The target is a DUF6883 domain-containing protein from Phenylobacterium sp.

Target sequence: MRLPKGELAIVDDRKVIDYLLSSTHPIGRHKAQVFKSALGLTAEGAFFFKDELRRAAIEGEAEITGQDAYGVRFRIDFQLTLNSKTAVIRSAWLSPATDQPPVFLTAFVV

Starting minibinder sequence: MEITIYKKDGFVYIEVDGKVFKLSKEKAKKFFKKQLLKKDKTLYFDVIFFIQEGPSSPFKFDADDKFVKKFLEDLKKQ

All structures and outcomes described here were predicted by computer, and none was measured in an experiment.

## Mutant 1: position 52

Binding was modelled for Q to E at position 52, which helped relative to the starting design. Q52, in the binder's second helix, had only grazed the target's T65. Glutamate is nearly the same shape but negatively charged, and it formed a salt bridge with the target's R73, the likely source of the gain. E52 was carried forward.

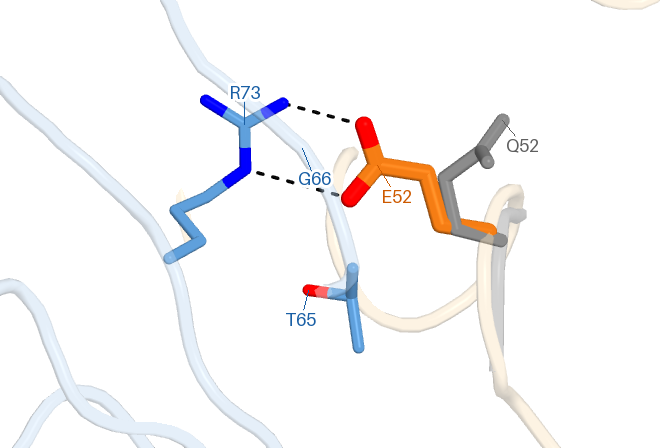
Q to E at position 52 near the target's T65, G66 and R73, with the old side chain in gray, the new one in orange and target residues in blue. Only one of the repeated predictions is pictured each time, with dashes for its possible hydrogen bonds; a bond that most other predictions lack is treated as absent in the text.

## Mutant 2: position 53

Changing E to A at position 53 was predicted to help binding. In the loop after the second helix, E53 had formed a salt bridge with the target's R75. Alanine gave that up but kept a contact with T65 and a backbone hydrogen bond to R90. The binder's F49 and E52 both gained contact with T65, while F49 left S91. A smaller residue may have let its neighbors settle closer. A53 was kept.

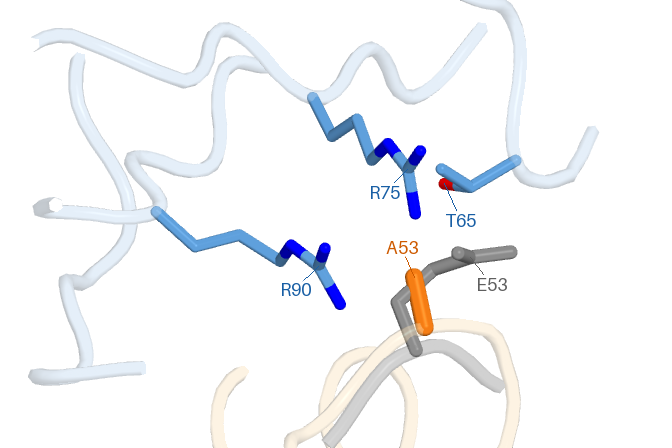
E to A at position 53, with the target's T65, R75 and R90.

## Mutant 3: position 42

With T to D at position 42, predicted binding suffered. T42, in the second helix, had rested against the target's Y19. Aspartate traded that contact for a salt bridge with the target's K15. An ion pair must repay the cost of stripping water from both charges, and this one was apparently worth less than threonine's contact with the ring. T42 stayed.

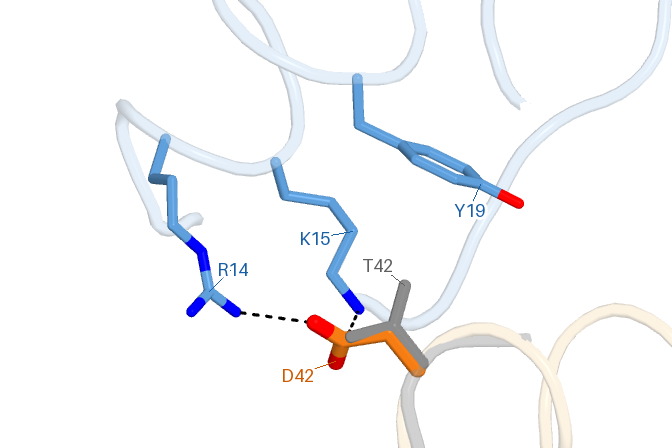
T to D at position 42, with the target's R14, K15 and Y19.

## Mutant 4: position 2

In the mutant with E to I at position 2, modelled recognition of the target was better than in the best design so far. This residue in the binder's first strand touched the target's H30 both before and after, so the contacts alone did not explain the gain. Isoleucine favors strands and may have offered the histidine ring a better nonpolar surface. I2 was carried forward.

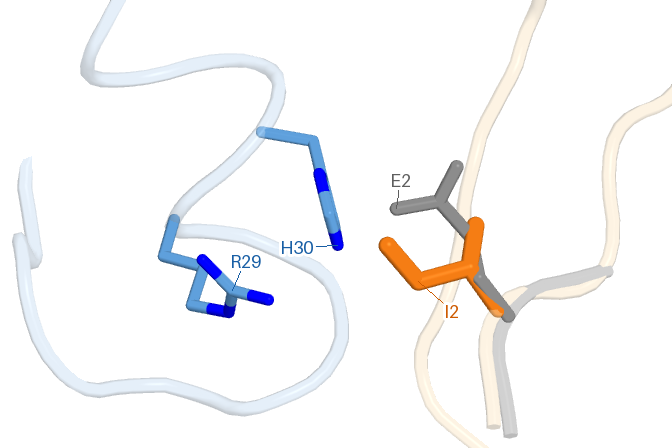
E to I at position 2, with the target's R29 and H30.

## Mutant 5: position 45

Going from F to E at position 45 would probably compromise binding, according to the prediction. From the second helix, F45 had lain against the target's Y70 and L105. Glutamate still reached L105 and made a salt bridge with K15, but lost Y70. As at position 42, pairing with K15 seemed a poor exchange for contact with a tyrosine. F45 was retained.

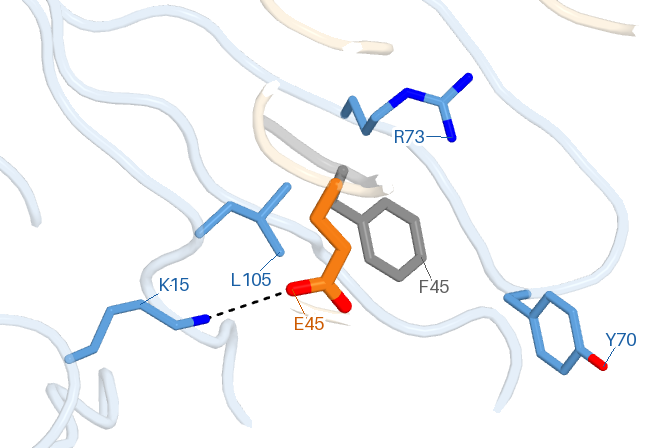
F to E at position 45, with the target's K15, Y70, R73 and L105.

## Mutant 6: position 43

With L to V at position 43, computed affinity for the target increased. L43, also in the second helix, had touched only the target's I27, whereas the shorter valine touched both I27 and Y19. Elsewhere, the binder's E52 lost a hydrogen bond to T65, and its F59 lost contact with F108. A closer fit against Y19 plausibly outweighed those losses. V43 joined the best design so far.

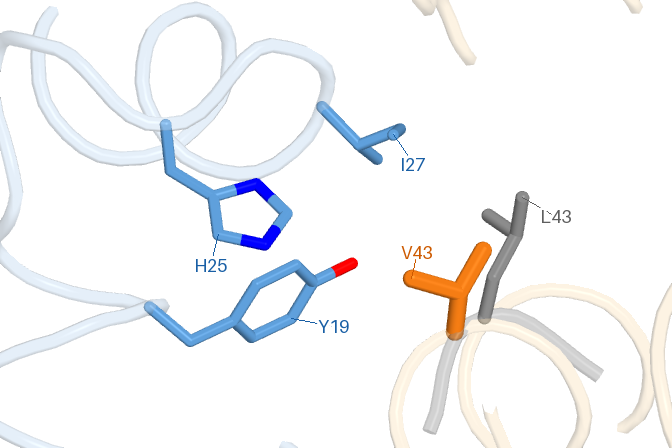
L to V at position 43, with the target's Y19, H25 and I27.

## Mutant 7: position 50

Binding was evaluated for F to N at position 50, which hurt in the prediction. F50, in the second helix, had met the target's F108, but asparagine found no lasting partner. The binder's F49 regained S91, and its I2 lost H30. A small polar amide was probably unable to cover the hydrophobic ring of F108 as another phenylalanine could. F50 stayed.

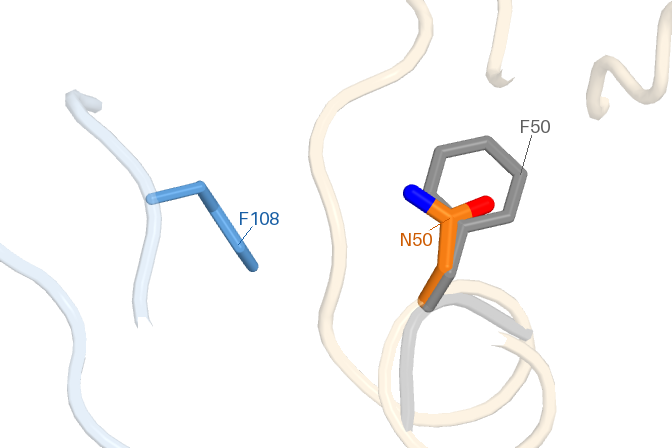
F to N at position 50, with the target's F108.

## Mutant 8: position 49

The change from F to D at position 49 hurt predicted binding severely. F49 had reached from the second helix to the target's T65, F74, R75, R90, A92, T106 and F108. Of these, aspartate kept only A92 and T106, adding a salt bridge with R73. The binder's L37 also lost Y70, and its E52 lost T65. The new charge pair apparently could not replace a large ring filling this site, and F49 was kept.

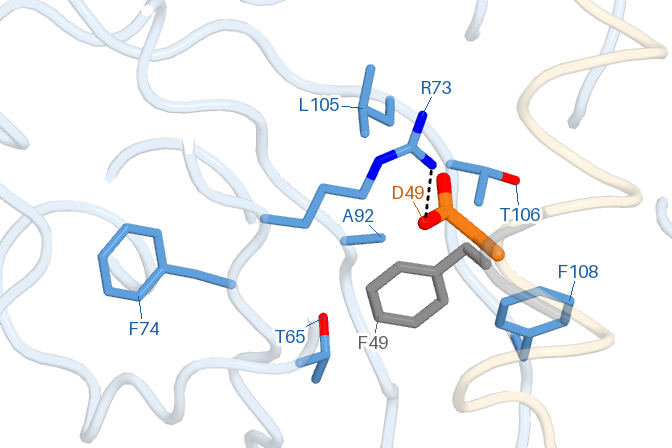
F to D at position 49, with target residues including R73, F74, A92, T106 and F108.

## Mutant 9: position 52

On returning E to Q at position 52, modelled binding suffered. Glutamine still touched the target's T65 but could not make the salt bridge with R73. The binder's F59 regained F108, and its K29 no longer sat near the like charge of R73, yet these changes did not compensate. Together with the first mutant, this pointed to the negative charge as the useful feature. E52 remained.

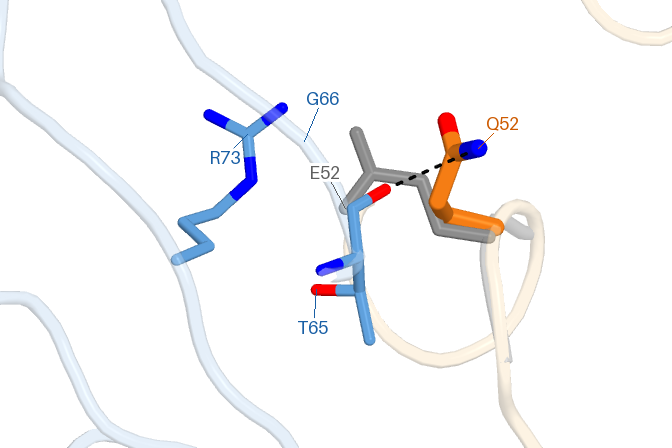
E to Q at position 52, with the target's T65, G66 and R73.

## Mutant 10: position 61

In the mutant with F to E at position 61, predicted recognition was far poorer than in the best design so far. F61, in the binder's fourth strand, had leaned on the target's I27. The mutant could not be placed reliably on the target, so its contacts were unknown. A charge would be expected to sit badly against isoleucine, and losing the ring might also have unsettled the binder's own fold. F61 was retained.

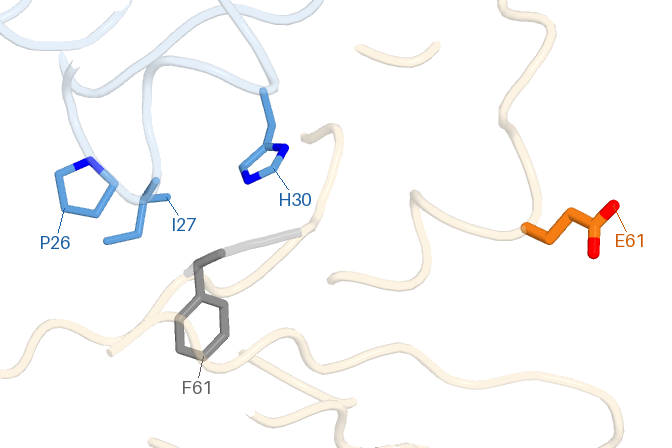
F to E at position 61, with the mutant overlaid on the earlier design's pose beside the target's P26, I27 and H30.

## Mutant 11: position 49

Swapping F to H at position 49 would be expected to compromise binding badly. Histidine kept the target's A92 and F108 and touched R73, but lost T65, F74, R75, R90 and T106. Although aromatic, it is smaller and more polar than phenylalanine. Taken with the aspartate result, this suggested that the site needed hydrophobic bulk and that a ring alone was not enough. F49 stayed.

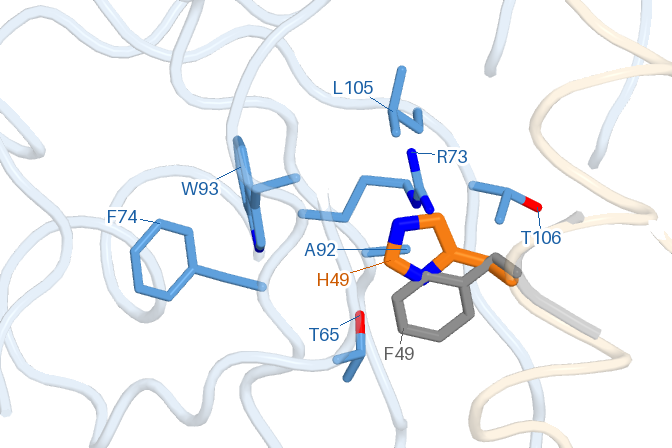
F to H at position 49, with target residues including T65, R73, F74, A92 and T106.

## Mutant 12: position 52

With E to Y at position 52, computed affinity decreased sharply. Tyrosine lost both the salt bridge with the target's R73 and the contact with T65, and settled against nothing else on the target. Glutamine had at least held on to T65, which may be why this bulky neutral ring fared worse. E52 was kept.

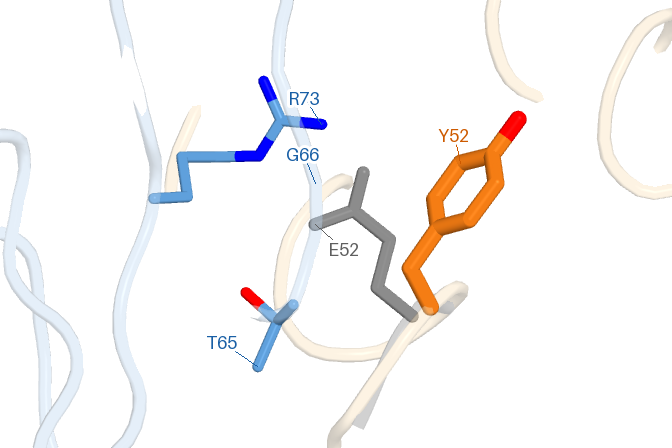
E to Y at position 52, with the target's T65, G66 and R73.

## Mutant 13: position 46

Binding was modelled for D to N at position 46, which hurt greatly. D46, in the second helix, had hydrogen bonded to the target's Y19 and T106 and formed a salt bridge with K31. Asparagine hydrogen bonded to all three but lacked the charge for a salt bridge. The binder's V43 lost Y19 and F49 lost T106, while F59 gained K31. Since the shape hardly changed, the missing charge was the likeliest cause. D46 remained.

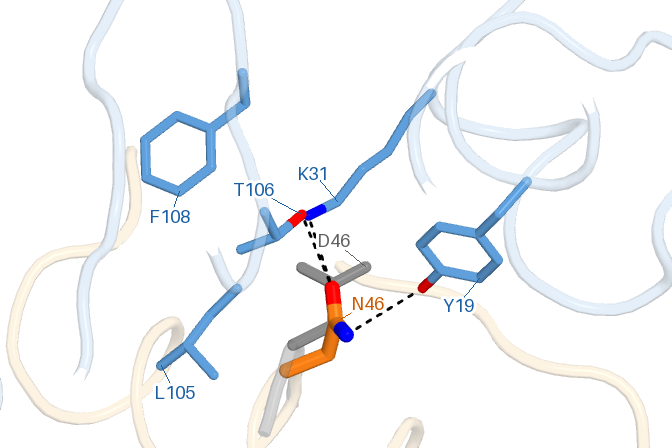
D to N at position 46, with target residues including Y19, K31 and T106.

## Mutant 14: position 46

The change from D to E at position 46 was predicted to hurt binding heavily. Glutamate preserved the salt bridge with the target's K31 and the hydrogen bond to Y19, but lost the hydrogen bond to T106. The binder's F49 also lost contact with T106. Charge was therefore not sufficient, and one extra methylene probably put the carboxylate out of position. D46 was retained.

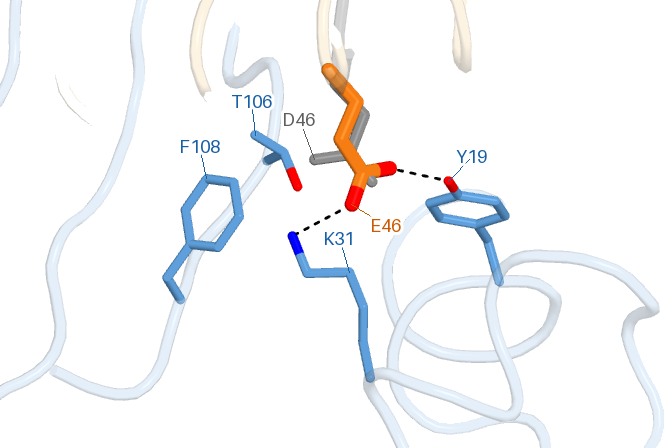
D to E at position 46, with the target's Y19, K31, T106 and F108.

## Mutant 15: position 46

With D to I at position 46, modelled binding suffered greatly. Isoleucine touched the target's Y19 and T106 but offered neither hydrogen bonds nor a salt bridge. The binder's T42 and V43 both lost Y19, although F59 gained K31. All three replacements suggested that this polar site required aspartate's charge and short reach together, and D46 stayed.

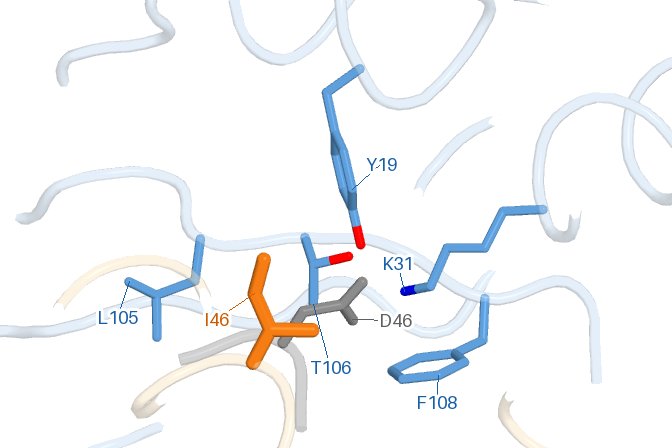
D to I at position 46, with target residues including Y19, K31 and T106.

## Mutant 16: position 52

In the mutant with E to H at position 52, computed recognition was much poorer than in the best design so far. Histidine only brushed the target's R73 and lost T65, and the binder's L37 lost Y70. The binder's K29 was no longer close to R73, but easing that repulsion did not compensate. Like tyrosine, histidine supplied neither the negative charge nor the T65 contact, a plausible reason for their similar outcomes. E52 was kept.

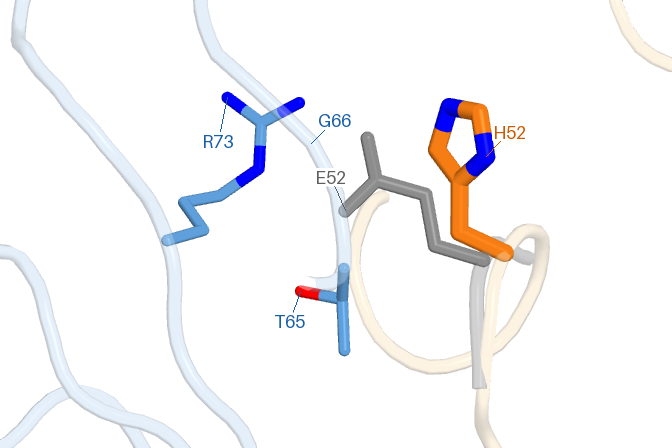
E to H at position 52, with the target's T65, G66 and R73.

## Mutant 17: position 53

Reverting A to E at position 53 would probably compromise binding, the prediction indicated. Glutamate restored the salt bridge with the target's R75 and kept both T65 and the backbone hydrogen bond to R90, but the binder's E52 lost T65. This mirrored the second mutant and supported the idea that a long side chain here hindered its neighbor. A53 stayed.

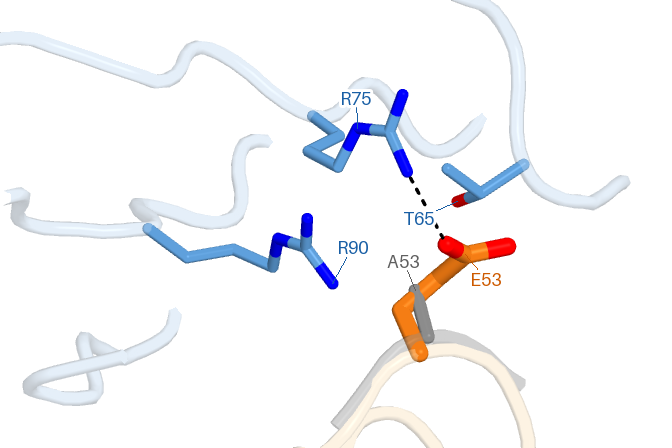
A to E at position 53, with the target's T65, R75 and R90.

## What the predictions favor

The best design overall was the sixth mutant, which combined E to I at position 2, L to V at position 43, Q to E at position 52 and E to A at position 53. It was predicted to bind far better than the starting design, with a confidently modelled interface.

Final sequence: MIITIYKKDGFVYIEVDGKVFKLSKEKAKKFFKKQLLKKDKTVYFDVIFFIEAGPSSPFKFDADDKFVKKFLEDLKKQ

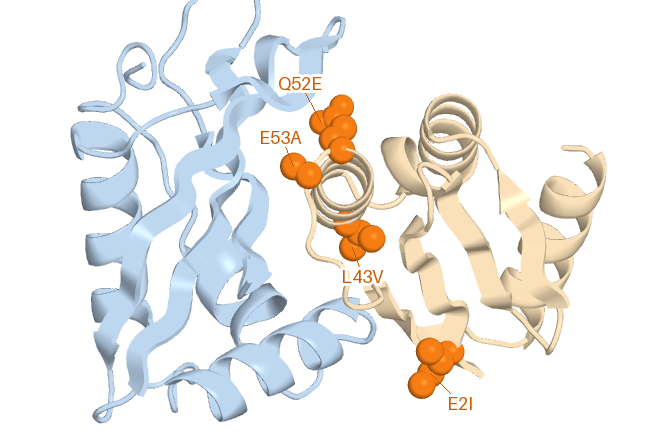
The final complex, with the target in pale blue, the binder in pale orange and the side chains that differ from the start as orange spheres.

The predictions favored an interface built on the binder's second helix. Position 46 needed aspartate to engage the target's Y19, K31 and T106, position 49 a large hydrophobic ring among F74, A92 and F108, and position 52 glutamate to pair with R73. Phenylalanine was preferred at positions 45, 50 and 61, against the target's Y70, F108 and I27 respectively. Compact residues suited positions 42 and 43 beside Y19, alanine suited position 53, and isoleucine suited position 2 beside H30. The binder's D62 also bonded to the target's P26, R29 and H30, but was never varied.

The changes to avoid were polar replacements for those phenylalanines, altered charge or length at position 46, and neutral residues, especially rings, at position 52. Nor did the predictions reward salt bridges for their own sake: those made from positions 42, 45, 49 and 53 all came with the loss of other contacts and with weaker modelled binding.